Designing a nanobody against a DUF3617 family protein

The target is a DUF3617 family protein from Pseudocitrobacter faecalis.

Target sequence: MKRVKLAAIFAFTLAGSHSAMALDIQPGEWVRESTGKTTHVCYTEKMVAHLKKISPGNETTKEGCTNKYTKNTDTLLVNETICYKQDTKMHSVVEEKKISDTELRMNIKMDLESGGKKASFNTETVEKFVGKECSEASKGKAQK

Starting nanobody, numbered sequentially along the chain: EVQLVESGGGLVQAGGSLRLSCVASGIPFPFFVLAWYRQPPGNERDWVATIAGDVALFADSVKGRFTVSRDNAKNTLYLQMNSLEPEDTATYYCWDFLRQIWGQGTLVTVSS

Folding the sequences together gives this model.
């Protein structure tokens, strides 16, 4: 990518490139900042590599919920979930956007309806790169 | 395998408090959309609260009495229930909207 020239020849030489079709996250430890709170997450090389396997448009349906990635470009990953579960309707759109090699933005929009009551929220979380090595807390605590 | 495990249920007097935990295992996605639901005896499962990022949303019946929080280091979602009423009696379930999984539930009984 960085090693290729801009020109018609560049466009031809990129015809075989596949890495530009997935959100480009630098693996490592990132910090999420939202409303005075911080949390640490580890984007492992395995997780980042998996993003390249996501084909937009494919749906998975389980227990009344349909999940679909609607976009997966080098700067944008969009996931949509629609649930109809126990008289609850939920519609969620999650966007992960690359701002730079060290900054991501995660936007969450959610609409809920249950028993005739509706609720909505929309929030943004900024993620900043910390370093290539993840702390033990960010990496392994959820694993079994 | 991703699993959700609820705990902290039990018997409590009306007006009392309980804190429920939902511990998630498995590979964390970059963020979570998690919710608490409850199923009163003989009734349908009702939505209680959702947390996504740092934002929490509550059903009207529990607003002001219940709060949610997370401990990301422990991959745990909490439901703090205050001023409990007999109508809060239910099995409480944690749900992960993005992975589409339930926990096994934890029973809360509020006596008058």
């Amino acid at each position: 990518m960085k090693r290729v020239k801009l020109a018609a020849i560049f466009a031809f030489t990129l015809a075989g490139s596949h890495s530009a079709m997935a959100l480009d996250i630098q693996p490592g430890e990132w910090v999420r900042e939202s409303t005075g709170k911080t949390t640490h997450v580890c984007y492992t090389e395995k997780m980042v590599a998996h993003l390249k396997k996501i084909s937009p448009g494919n749906e998975t349906t389980k227990e009344g919920c349909t999940n679909k990635y609607t976009k997966n470009t080098d700067t944008l990953l969009v996931n949509e979930t629609i649930c109809y579960k126990q008289d609850t309707k939920m519609h969620s759109v999650v966007e992960e956007k690359k701002i730079s090699d060290t900054e991501l933005r995660m936007n969450i929009k959610m609409d809920l309806e249950s028993g005739g009551k509706k609720a909505s929220f929309n929030t943004e979380t900024v993620e900043k790169f910390v370093g290539k090595e993840c702390s033990e807390a960010s990496k392994g605590k959820a694993q079994k | 395998e991703v699993q959700l495990v609820e705990s902290g249920g039990g018997l409590v007097q009306a007006g009392g408090s309980l804190r429920l935990s939902c511990v998630a295992s498995g590979i964390p996605f970059p963020f979570f959309v998690l919710a608490w639901y409850r199923q009163p005896p003989g009734n349908e499962r009702d939505w209680v609260a959702t947390i996504a990022g740092d934002v929490a949303l509550f059903a009207d019946s529990v607003k002001g009495r219940f709060t949610v929080s997370r401990d990301n280091a422990k991959n745990t979602l909490y439901l703090q229930m205050n001023s409990l009423e007999p109508e809060d009696t239910a099995t409480y379930y944690c749900w992960d909207f993005l992975r589409q999984i339930w926990g096994q539930g934890t029973l809360v009984t509020v006596s008058s």

Every structure and binding outcome here is a computed prediction, with nothing measured in the lab.

Problem: Round 1 makes A52I, L57Q and Q100Y in the binder. In CDR2, A52 rests on target I108 and F121, and L57 on target A119. In CDR3, Q100 lies against target K62 and C65 and hydrogen bonds to both. How do these mutations alter the predicted interaction?

Solution: They diminish it, and the starting nanobody remains the working design. No reliable pose emerges, so we can only guess at crowding from the larger side chains or the loss of leucine's nonpolar contact.

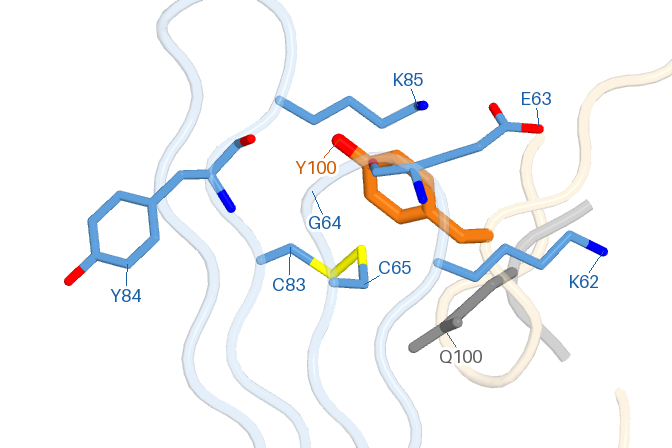
Q100Y overlaid on the earlier pose near target K62 and C65, with the old side chain gray, the new one orange and target residues blue. Throughout, dashed lines are the polar contacts of just the one model drawn; the text counts only contacts that most of the models share.

Problem: Round 2 tries F29R and P30Y in CDR1, plus V55T and L57F. F29 grazes target R32, while P30 makes a backbone hydrogen bond to it and touches target Y43. V55 skims target F121 and T123, and L57 touches target A119. Going by the prediction, would I regret ordering this?

Solution: No, predicted binding improves, and all four carry forward. The pose shifts, and R29 takes over the backbone bond to target R32. Y30 meets target V94 and M106, F57 spreads across target L112, S114, K117 and A119, and T55 has no stable partner. The two new rings plausibly bury more surface, though neither is tested alone.

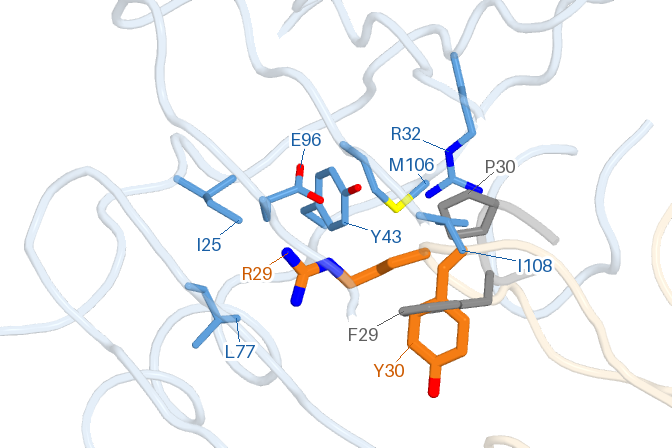
P30Y and F29R near target R32, Y43 and M106, with the old binder overlaid on the new pose.

Problem: Round 3 combines G26L, P28G, Y30Q and F57R. G26 brushes target G140, and P28 target R32 and V41. Y30 covers target V94 and M106, and F57 the patch from target L112 to A119. True or false: the binder is no longer predicted to bind as well as the working design.

Solution: True, by a wide margin, and the model cannot place it confidently. Trading both rings for polar side chains may be the cause, especially as arginine would bring positive charge near target K117.

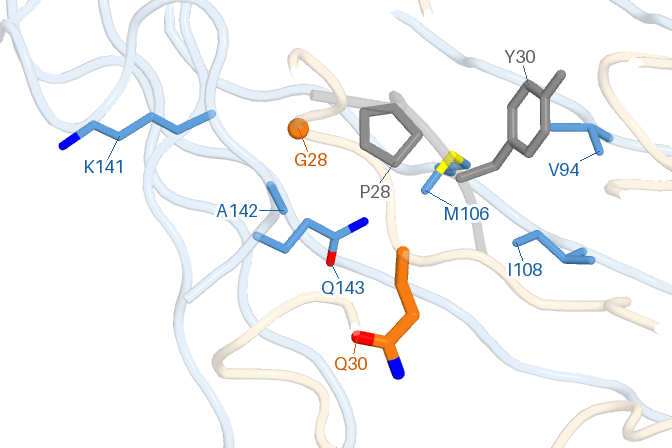
Y30Q and P28G overlaid on the earlier pose near target V94, M106 and Q143.

Problem: Round 4 makes just G53F, at a CDR2 glycine with no lasting target contact. If the binder carried it, would predicted binding get stronger?

Solution: Yes, much stronger, and F53 joins the working design. The ring settles onto target I108, M110 and F121, probably burying a hydrophobic patch that glycine cannot reach. Elsewhere, binder A56 gains a backbone hydrogen bond to target K117, and binder K63 no longer sits near that like charge.

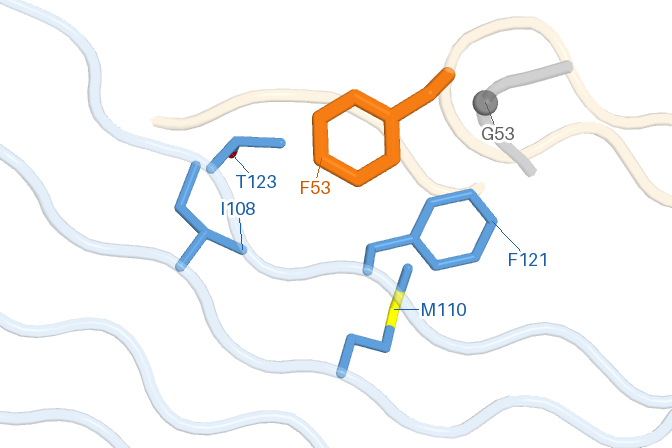
G53F with target I108, M110, F121 and T123.

Problem: Round 5 brings Y30Q, V33I, D54I and L98F. Y30 sits on target V94 and M106, V33 on target M90 and M110, and L98 on target T81. D54 has no regular partner. Is this a predicted gain of affinity?

Solution: No, predicted affinity drops sharply, with no dependable pose. Y30Q appears in a second large loss, which makes it a suspect, but extra bulk at 33 or 98 could also be responsible.

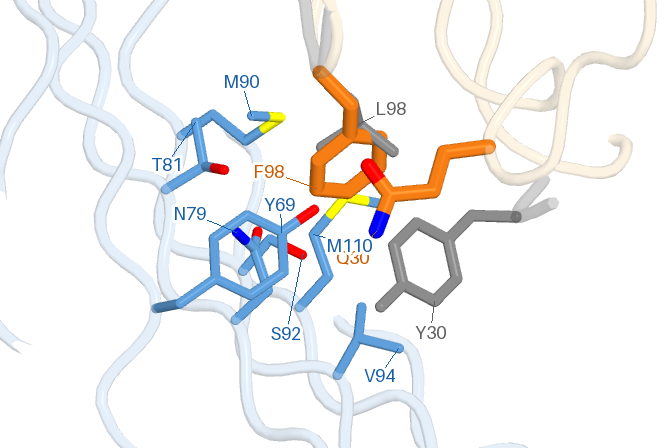
L98F and Y30Q overlaid on the earlier pose near target T81, S92 and V94.

Problem: Round 6 changes three neighbors with A52N, F53R and D54H. A52 touches target F121, F53 covers target I108, M110 and F121, and D54 is free. True or false: relative to the working design, these would favor binding in the model.

Solution: False, they strongly disfavor it, and the pose is uncertain. The likely trouble is polar and charged groups facing a greasy patch that offers little in return for the water they would shed.

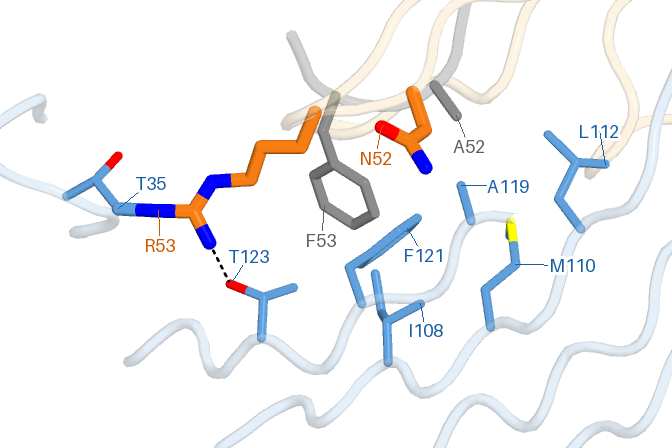
F53R and A52N with target I108, M110 and F121.

Problem: Round 7 tests L98N alone, replacing a CDR3 leucine that leans on target T81. What does that do to the modelled interaction?

Solution: It leaves it about the same, so L98 stays. N98 forms a backbone hydrogen bond to target N67 and another hydrogen bond to target S92. This looks like an even trade of packing for polar contacts.

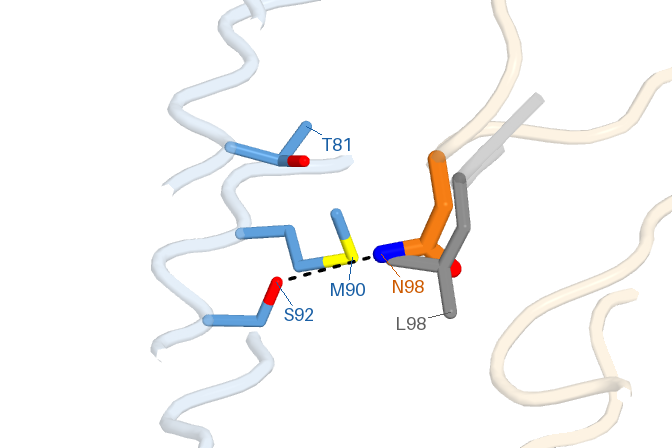
L98N with target T81, M90 and S92.

Problem: Round 8 makes Q100A. The glutamine lies along target K62 and C65, with hydrogen bonds to both. Would the prediction make me regret ordering it?

Solution: Not really. Predicted binding is essentially unchanged, and Q100 stays. Alanine still touches both target residues without the hydrogen bonds, which suggests those bonds add little, perhaps because water serves about as well.

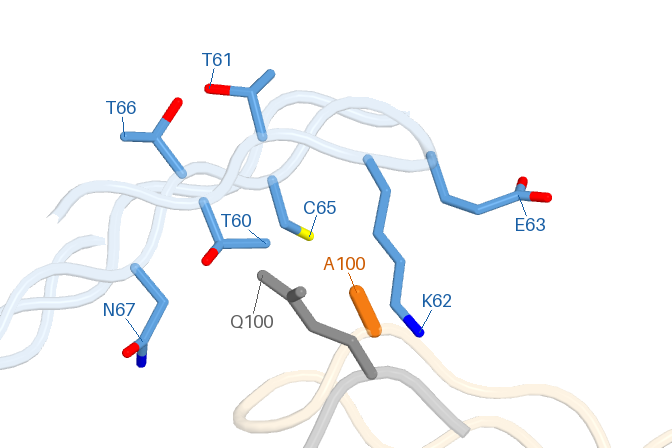
Q100A with target T60, K62 and C65.

Problem: Round 9 replaces three phenylalanines through F53L, F57V and F97Y. F53 contacts target I108, M110 and F121, and F57 target L112, S114, K117 and A119. In CDR3, F97 contacts target C83, K85, T88 and M90. True or false: predicted binding falls short of the working design's.

Solution: True, far short. The pose moves, leaving L53 on target I108 and T125, V57 on target A119 and F121, and Y97 on target C83 and M90. Binder framework residues Y37 and W47 lose contacts with target K85 and Q86. The smaller CDR2 side chains may be unable to hold the earlier arrangement.

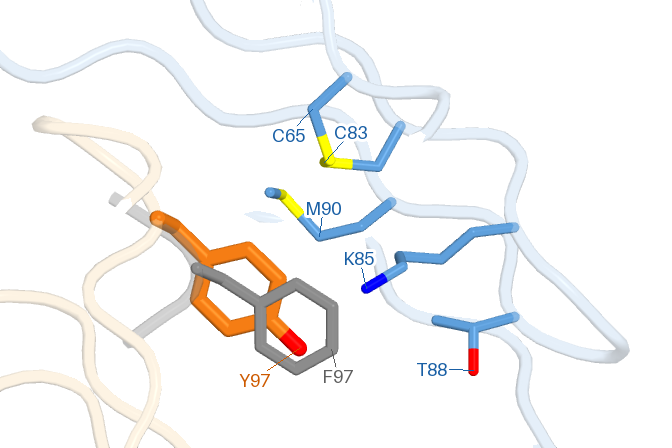
F97Y with target C83, K85, T88 and M90.

Problem: Round 10 tries I27F, Y30N, F53I and F57Y. I27 touches target K139, and Y30 target V94 and M106. F53 and F57 occupy their patches around target M110 and L112, respectively. Would predicted binding get stronger?

Solution: No, it weakens, and the set is dropped. F27 and N30 make no consistent contact, I53 loses target I108, and Y57 loses target A119. Thinner hydrophobic coverage at several sites is a reasonable explanation.

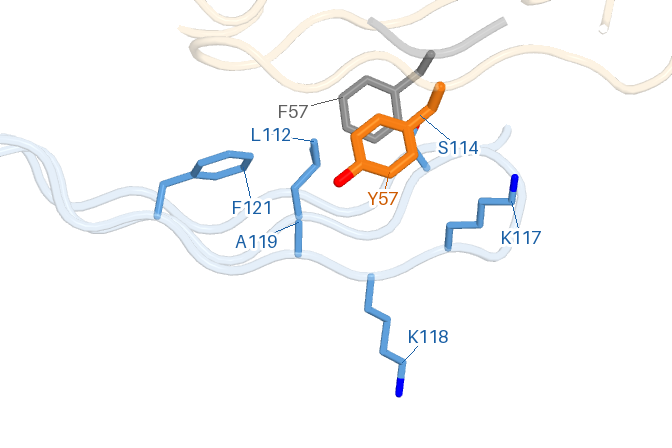
F57Y with target L112, S114, K117 and A119.

Problem: Round 11 makes P28I, T50A and T55S. P28 just reaches target R32, T50 skims target T88, L112 and S114, and T55 now rests on target F121. Does the model show a gain of affinity?

Solution: No, it predicts a large loss and a shifted pose. I28 makes a backbone hydrogen bond to target R32, A50 only grazes target S114, and S55 lets go of target F121. These modest contact changes don't explain so large a drop.

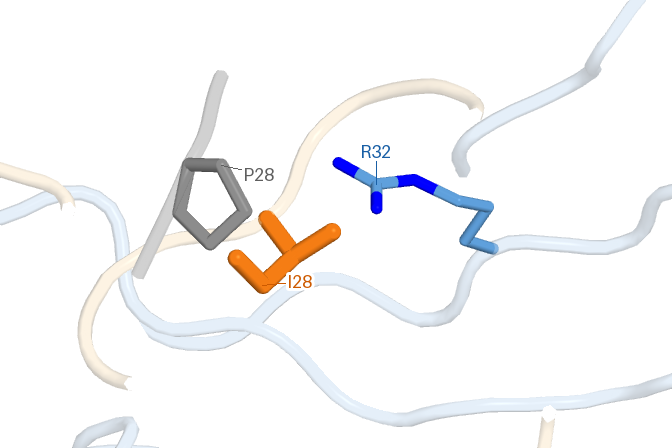
P28I beside target R32.

Problem: Round 12 combines A52G, F53L, D54E and L98N. A52 touches target F121, F53 spans target I108, M110 and F121, D54 has no fixed partner, and L98 meets target T81. True or false: the set is predicted to favor binding.

Solution: False, it heavily disfavors it. L53 reaches target F121 and T123 but misses I108 and M110, while G52 and E54 make only glancing contacts. N98 repeats its round 7 bonds. Since L98N alone is neutral, the loss probably comes from CDR2.

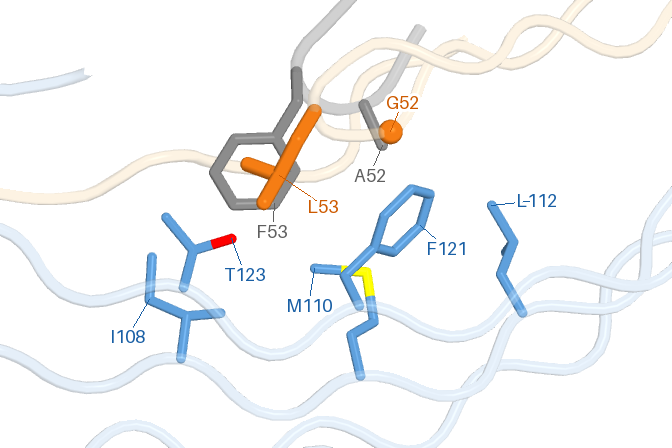
F53L and A52G with target I108, M110, F121 and T123.

Problem: Round 13 makes F31L and F32L in CDR1, along with L98N. F31 lies on target I108 and M110, F32 has no stable contact, and L98 touches target T81. How does the predicted interaction respond?

Solution: It is enhanced, and all three enter the working design. L31 leaves the interface while L32 takes up target I108. N98 hydrogen bonds to target N67, S92 and now T81, and binder Q100 gains a bond to target T60. A repacked CDR1 may let CDR3 seat better, but no single mutation can take the credit.

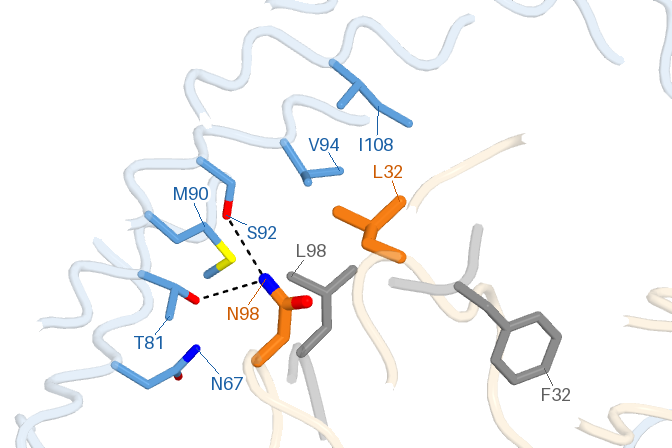
L98N and F32L with target N67, T81, S92 and I108.

Problem: Round 14 tests P28V, at a proline that now makes no persistent target contact. Is it an order I'd regret, judging by the model?

Solution: No, predicted binding improves, and V28 is kept. The valine only brushes target M47, so direct contact explains little. Binder I27 gains target H50, binder D54 forms a salt bridge with target K37, and binder R29 leaves target M47. The loop may have readjusted, although the loss with the set containing P28I warns against assuming any replacement would do.

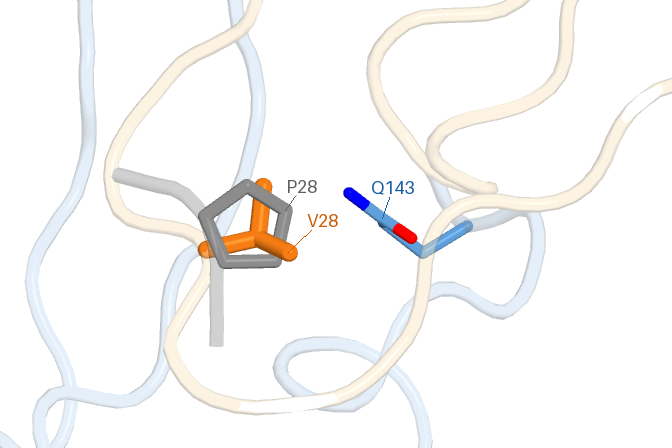
P28V with target Q143.

Problem: Round 15 makes F97K, where the ring sits among target C83, K85, T88 and M90. True or false: the binder is now predicted to bind less well than the working design.

Solution: True, so F97 stays. Lysine keeps only target T88 and M90, and binder Y37 and W95 both lose target K85. A flexible, positive side chain probably suits this site poorly, with that target lysine so close.

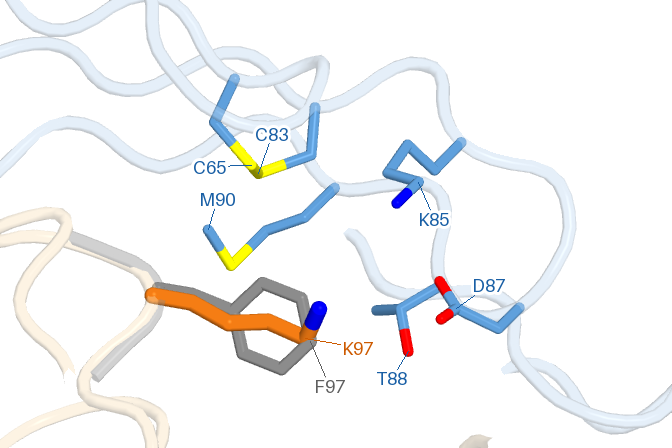
F97K with target C83, K85, T88 and M90.

Problem: Round 16 tries I27F, R29W, L32F and D54L. I27 touches target M47 and H50. R29 has a backbone bond to target R32, rests on target Y43 and L51, and forms a salt bridge with target E96. L32 meets target I108 and M110, and D54 pairs with target K37. Would these strengthen predicted binding?

Solution: No, it weakens greatly. W29 keeps the backbone bond, touches target Y43, L77 and M106, and hydrogen bonds to target E96. F32 adds target V94, but F27 loses target H50 and both salt bridges disappear. Lost charge pairing or an overfilled CDR1 may outweigh the added contacts.

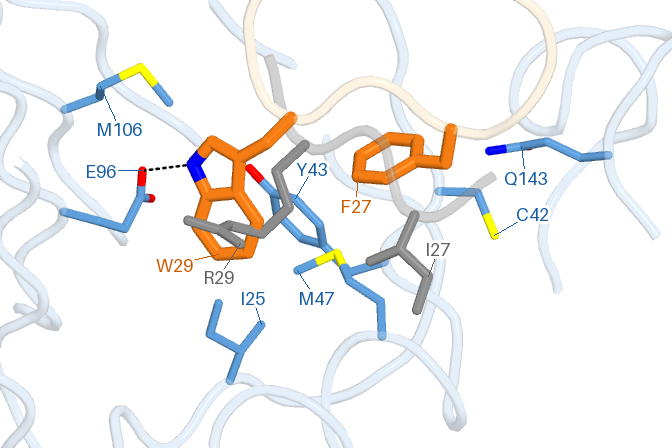
R29W and I27F with target Y43, M47, E96 and M106.

Problem: Round 17 makes D54S, F97Y and Q100S. D54 pairs with target K37, F97 contacts target C83, K85, T88 and M90, and Q100 hydrogen bonds to target T60, K62 and C65. Is this a predicted affinity gain?

Solution: No, predicted affinity is about level, and the working design stands. Y97 keeps all four contacts and adds a hydrogen bond to target T88. S54 has no steady partner, and S100 holds only target K62. The lost polar contacts seem dispensable, unless tyrosine compensates for them.

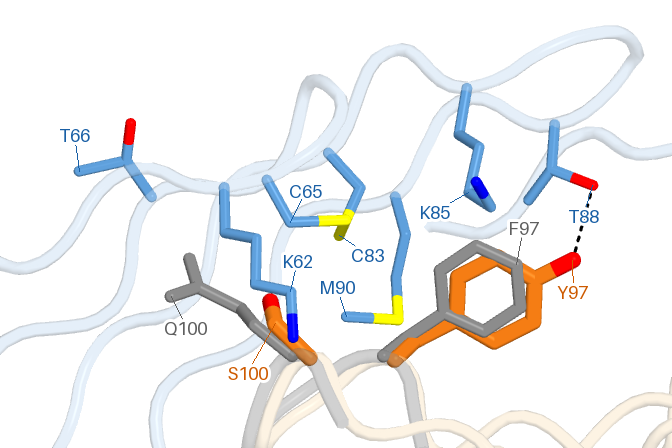
F97Y and Q100S with target K62, C65, T88 and M90.

The best design overall comes from round 14 and carries P28V, F29R, P30Y, F31L, F32L, G53F, V55T, L57F and L98N. It has a confidently modelled interface and is predicted to bind far better than the starting nanobody.

Final sequence: EVQLVESGGGLVQAGGSLRLSCVASGIVRYLLVLAWYRQPPGNERDWVATIAFDTAFFADSVKGRFTVSRDNAKNTLYLQMNSLEPEDTATYYCWDFNRQIWGQGTLVTVSS

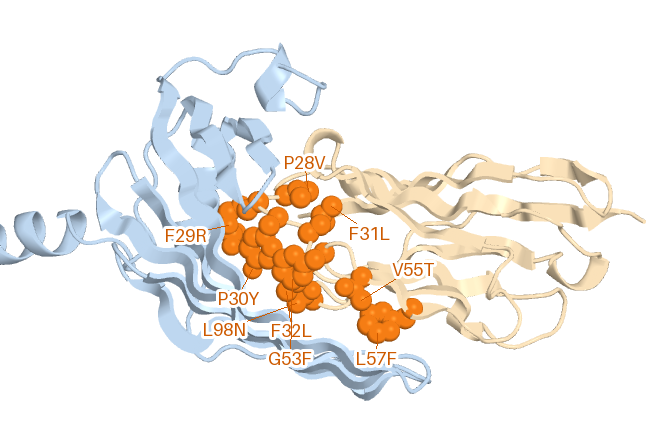
The whole final complex, with the target pale blue, the binder pale orange and side chains that differ from the start as orange spheres.

For this target, the predictions favor hydrophobic coverage of its strands. The clearest case is binder F53 on target I108, M110, F121 and T123. Binder position 97 suits phenylalanine or perhaps tyrosine, near target C83 and M90. On evidence from grouped mutations, the predictions also favor binder Y30 on target V94 and M106, L32 on target I108 and M110, and F57 around target L112 and A119.

Around that core, the favored binder has valine at 28, arginine at 29 facing target E96, and asparagine at 98 among target N67, T81 and S92. Binder Y37, R45, W47, W95 and W102 hold the region around target K85 and Q86, though none is varied here. Binder Q100 can shrink, and the salt bridge from binder D54 appears optional.

The predictions argue against lysine at binder position 97 and, less directly, against small or polar replacements for the rings at 30, 53 and 57, or adding several bulky rings to CDR1 at once.